Designing a minibinder against the bacterial phosphocarrier protein HPr

The surface of HPr that this binder covers is made of helices and their neighboring loops. It offers exposed hydrophobic side chains, backbone groups available for hydrogen bonding, and positive charge along one edge. The binder has 90 residues and three helices.

Target sequence: MGRTKSSELEIVNPLGLHARAAAKLVGLANKYESEVWIGKDGQEVNGKSILGVLMLACGQGSRISLRVEGKDADKAHGALADLVGAGFGEI

Starting binder: QSSSYEEYFYRAKELNRKMTILKSRSGKEFRKFKKVFNKLDDELNDFVKNIDDDDDDDDEELEKLVQKVLDKLAEVLEILFRRLRKEEEQ

All structures and binding outcomes here are predictions, with no measured affinities behind them. Each trial makes its swaps in the current lead, initially the starting binder, and is compared with that lead. Swaps always refer to binder residues.

Q: What happens with D41M in helix 2 and V69M in helix 3?

A: The variant is a far poorer predicted binder and is dropped. In the lead, D41 hydrogen bonds to target S49 and the backbone of target I50 and L51, while V69 rests against that same leucine. Methionine cannot replace the carboxylate's bonding, a plausible cause, but the variant's placement is too uncertain to reveal new contacts.

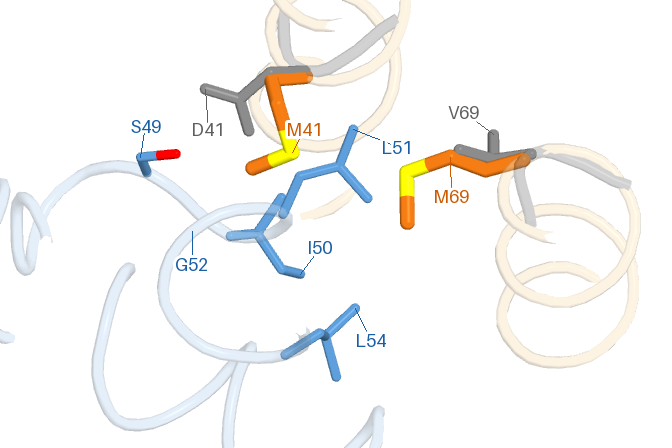
D41M and V69M, laid onto the earlier design's pose near target S49, I50 and L51, with old side chains gray, new ones orange and target residues blue. Each close-up shows one of several predicted models, with close polar atoms joined by dashes; the text follows the consensus of the predictions, so the two can differ.

Q: How do F9R in helix 1 and L44F in helix 2 fare?

A: Predicted binding is about the same, so the lead stays. Arginine keeps phenylalanine's contacts with target A57 and G59 but loses C58. The new ring at binder position 44 still meets target I50 and L51 and also reaches L54, which binder V66 stops touching. Gains and losses may simply balance.

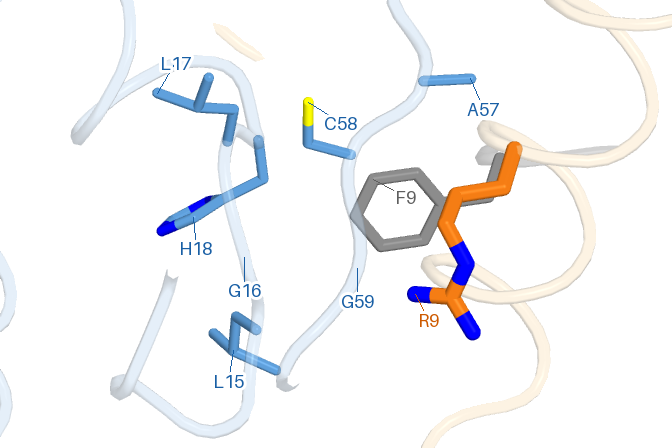
F9R beside target A57, C58 and G59.

Q: What comes of N16Y in helix 1 together with D41E?

A: The pair is predicted to destabilize the complex and is set aside. Tyrosine lies against target Q43 and M55 but gives up asparagine's hydrogen bond to Q43. Glutamate retains aspartate's contacts with target S49, I50 and L51. The lost bond is the visible suspect, although fitting in the longer acid could also carry a cost.

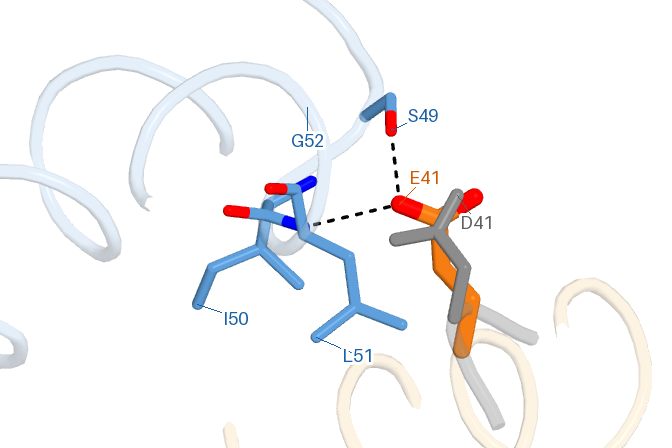
D41E beside target S49, I50 and L51.

Q: What do L44Y and V69I do?

A: This variant is predicted to bind far more weakly, and neither swap is kept. Leucine 44 sits against target I50 and L51, whereas tyrosine only grazes I50. Isoleucine 69 preserves valine's contact with target L51. Since phenylalanine is tolerated at binder position 44, the tyrosine hydroxyl may suit this greasy patch badly, though crowding from isoleucine cannot be excluded.

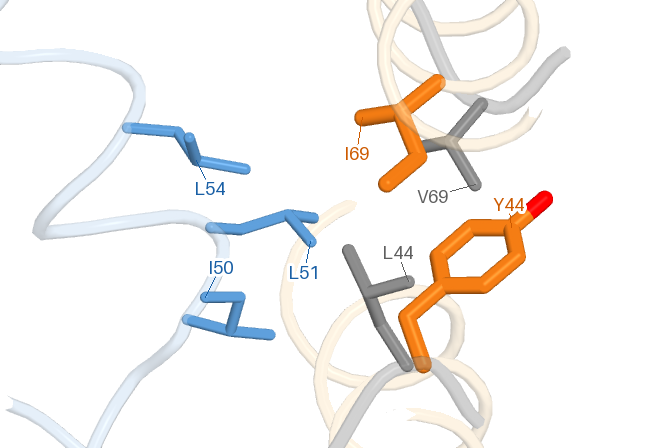
L44Y and V69I near target I50, L51 and L54.

Q: How does D41Y perform alongside D59E in helix 3?

A: The result is a far poorer predicted binder, leaving the lead in place. Binder D59 forms a salt bridge with target R20, which glutamate could in principle keep. Tyrosine, however, puts a bulky neutral ring where D41 meets the target backbone. That seems the likelier problem, but the model gives no reliable arrangement to check.

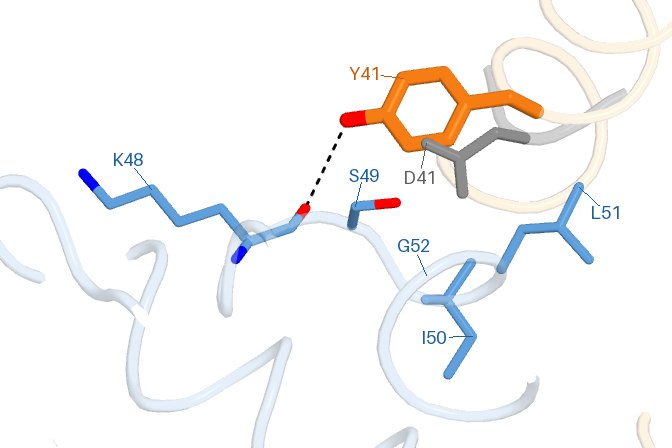
D41Y near target S49, I50 and L51.

Q: What is the effect of Y8Q and F9T, neighbors in helix 1?

A: The predicted stability of the complex hardly moves, and the lead is retained. Glutamine trades tyrosine's contact with target L54 for a hydrogen bond to the backbone of target A19. Threonine touches target A57 but no longer C58 or G59. Apparently the binder can do without both aromatic rings.

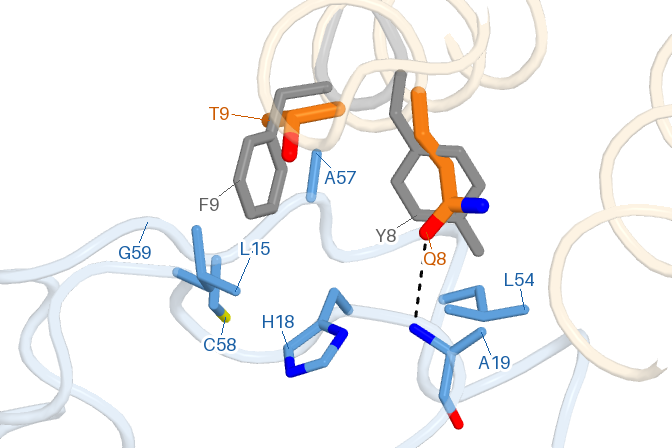
Y8Q and F9T near target A19, L54 and A57.

Q: Where do N16F and D41S leave the design?

A: They are predicted to destabilize the complex greatly and are discarded. Phenylalanine contacts target Q43 and M55 without asparagine's hydrogen bond. Serine still bonds to target S49 but loses aspartate's bonds to the backbone of I50 and L51. Exposed amides at the start of a helix generally welcome a carboxylate, so that loss probably matters, though both swaps remove polar contacts.

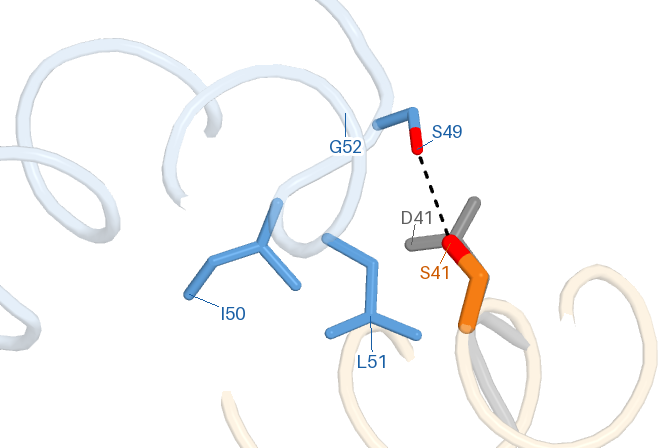
D41S beside target S49, I50 and L51.

Q: What follows from Y8I in helix 1 and N45K in helix 2?

A: The variant is a better predicted binder and becomes the current lead. Isoleucine 8 makes no lasting target contact, and binder A12 now touches target L54 as Y8 did. Lysine 45 exchanges asparagine's bond to the backbone of target I50 for one to the backbone of K48, while lying against target V26 and I50. Its long hydrocarbon stem and polar tip seem suited to this mixed surface. Binder N16 also gains a bond to the backbone of target M55, and the credit cannot be assigned to either swap alone.

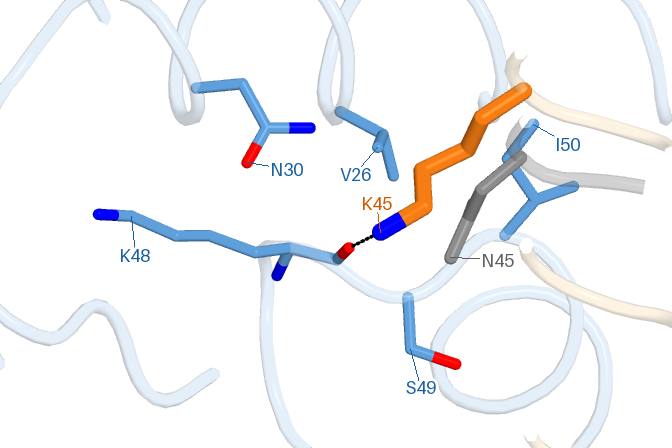
N45K among target V26, K48 and I50.

Q: How about L15M in helix 1 with F37W in helix 2?

A: Predicted binding is essentially level, so the lead holds. Methionine touches target M55 just as leucine does. Tryptophan keeps phenylalanine's contact with target L51 and exchanges M55 for G52. Both swaps preserve hydrophobic character, which may be why they are accommodated.

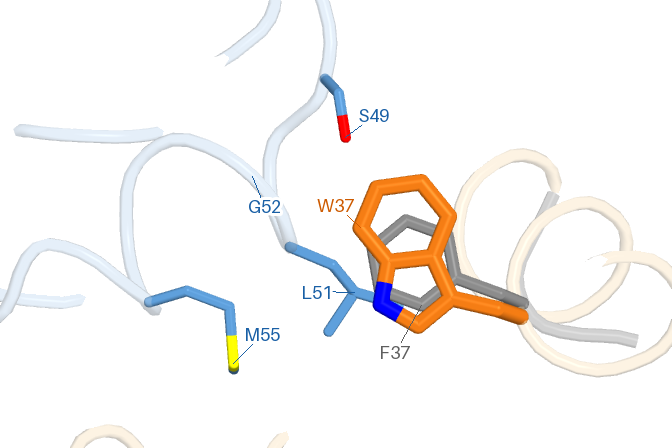
F37W near target L51, G52 and M55.

Q: What happens when L15F is paired with D41F?

A: The design is predicted to bind much more weakly and is not kept. Rings replace both the leucine against target M55 and the aspartate bonded to target S49, I50 and L51. No dependable model of the complex emerges, so lost hydrogen bonds and crowding are only possible explanations.

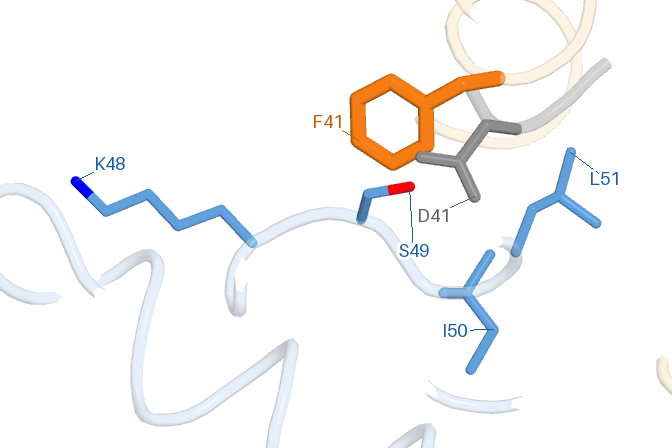
D41F near target S49, I50 and L51.

Q: What do F37Y and the loop swap I51L bring?

A: The variant is a comparable predicted binder, and the lead is unchanged. Tyrosine keeps the ring against target L51 and M55 and adds a hydrogen bond to the backbone of G52. At binder position 51, leucine only brushes target R20, which isoleucine contacts more fully, and binder K45 loses touch with target I50. These losses may offset the new bond.

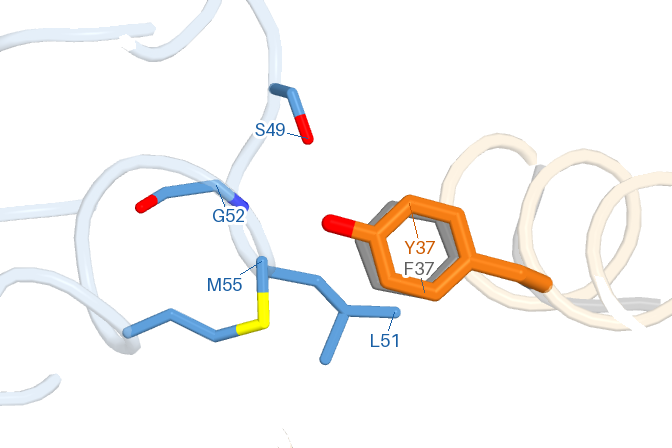
F37Y beside target L51, G52 and M55.

Q: How do K13Y in helix 1 and E63R in helix 3 turn out?

A: The variant is predicted to bind more weakly and is dropped. Lysine 13 rests on target A57, which tyrosine scarcely reaches. Glutamate 63 has only a faint contact with target A19, and arginine has no consistent contact. These small changes explain little, although reversing a charge near target R20 could be unfavorable.

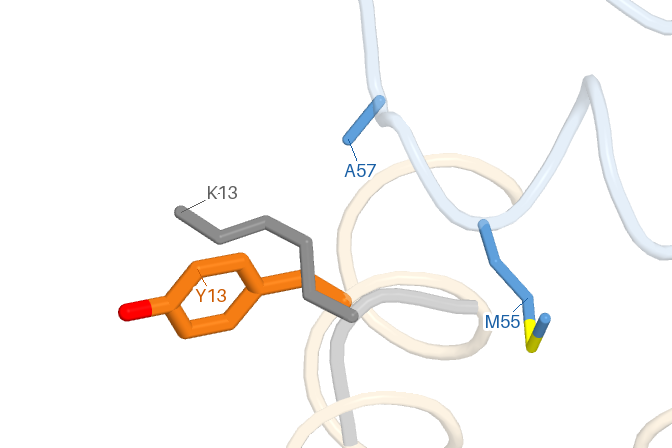
K13Y near target M55 and A57.

Q: What results from L15F combined with F37L?

A: Together they are predicted to destabilize the complex severely, so the lead stands. Phenylalanine 15 still touches target M55, but leucine 37 keeps only target L51 and loses M55. Binder N16 also loses its hold on target M55, as does binder L73 on target L51. Moving the ring from one position to the other seems to disturb the fit around both hydrophobic target residues.

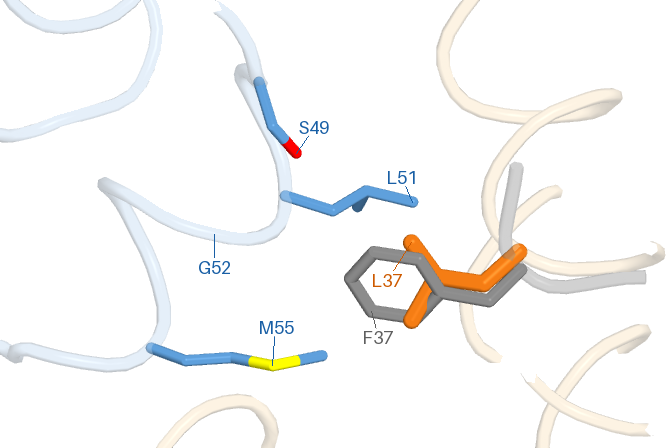
F37L near target L51 and M55.

Q: What is the outcome of F9K with D53I, in the loop before helix 3?

A: The pair is predicted to stabilize the complex, and this variant becomes the current lead. Lysine 9 retains only target A57, giving up phenylalanine's contacts with L17, H18 and C58. Isoleucine 53 loses aspartate's salt bridge to target R20, but bonds to that residue through its own backbone and lies against target R20, A23 and K24. Meanwhile, binder D54 and D56 form salt bridges with target K24 and R20, respectively. The loop plausibly benefits from covering the hydrocarbon stems of these basic residues while its acids meet their charged tips, though neither swap is tested alone.

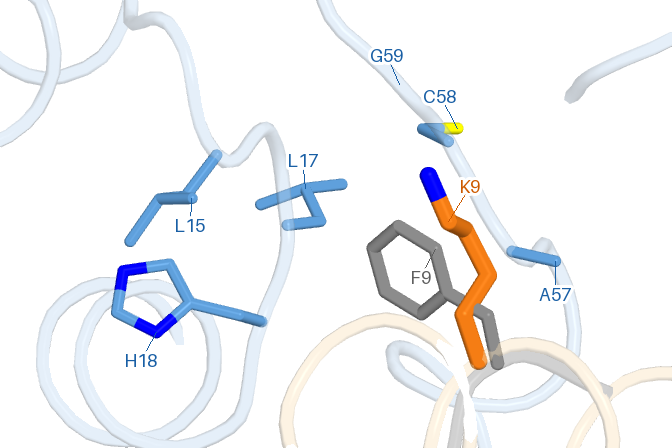
F9K near target L17, H18, A57 and C58.

Q: How does the design respond to N16Y and I53K?

A: It is a poorer predicted binder, and both swaps are set aside. Tyrosine touches target Q43 and M55 but forfeits asparagine's hydrogen bonds to them. Lysine keeps isoleucine's contacts with target A23 and K24 while losing R20, and brings positive charge to an already positive patch. Either could be responsible.

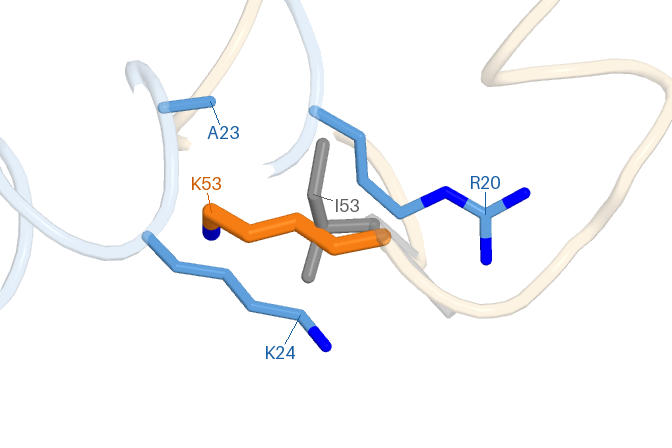
I53K beside target R20, A23 and K24.

Q: What do V66I and E78Y, both in helix 3, change?

A: Predicted binding is much as before, and the lead remains. Isoleucine keeps valine's contact with target L54 and extends to A19, without evident benefit. Neither glutamate nor tyrosine at binder position 78 engages the target consistently.

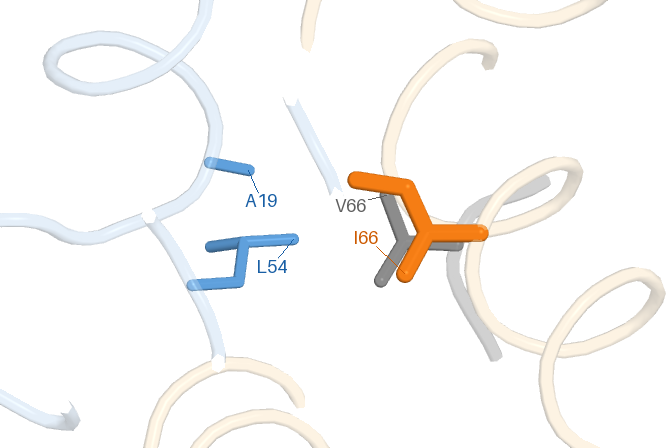
V66I beside target A19 and L54.

The best design overall carries Y8I, F9K, N45K and D53I. It is a far better predicted binder than the starting design, and its interface is modelled with confidence.

Final binder: QSSSYEEIKYRAKELNRKMTILKSRSGKEFRKFKKVFNKLDDELKDFVKNIDIDDDDDDEELEKLVQKVLDKLAEVLEILFRRLRKEEEQ

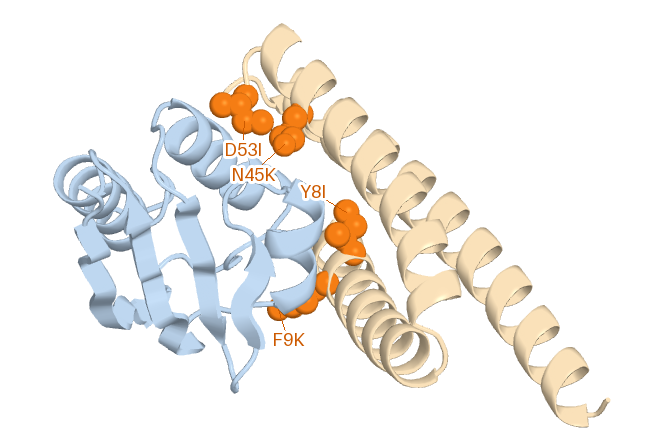
The whole final complex, with the target pale blue, the binder pale orange and side chains that differ from the start as orange spheres.

Q: What does this target want from a binder?

A: The predictions favor aspartate at binder position 41, bonded to target S49 and the backbone of I50 and L51. Every variant replacing it fares worse, although each includes another swap. Around it, they favor hydrophobic cover for target I50, L51, L54 and M55: an aromatic ring at binder position 37, leucine or methionine at 15, leucine or phenylalanine at 44, valine or isoleucine at 66, and V69 and L73 as they stand.

Toward the edges, the favored binder residues are N16 for hydrogen bonds to target Q43 and M55, K45 reaching target V26 and K48, and hydrophobic I53 with acidic D54, D56 and D59 around target R20 and K24. Binder positions 8 and 9 need no aromatic ring.

With the caution that all swaps come in pairs, the predictions argue against rings at binder positions 15 and 16, tyrosine at 13 or 44, leucine at 37, larger side chains at 69, and added positive charge near target R20.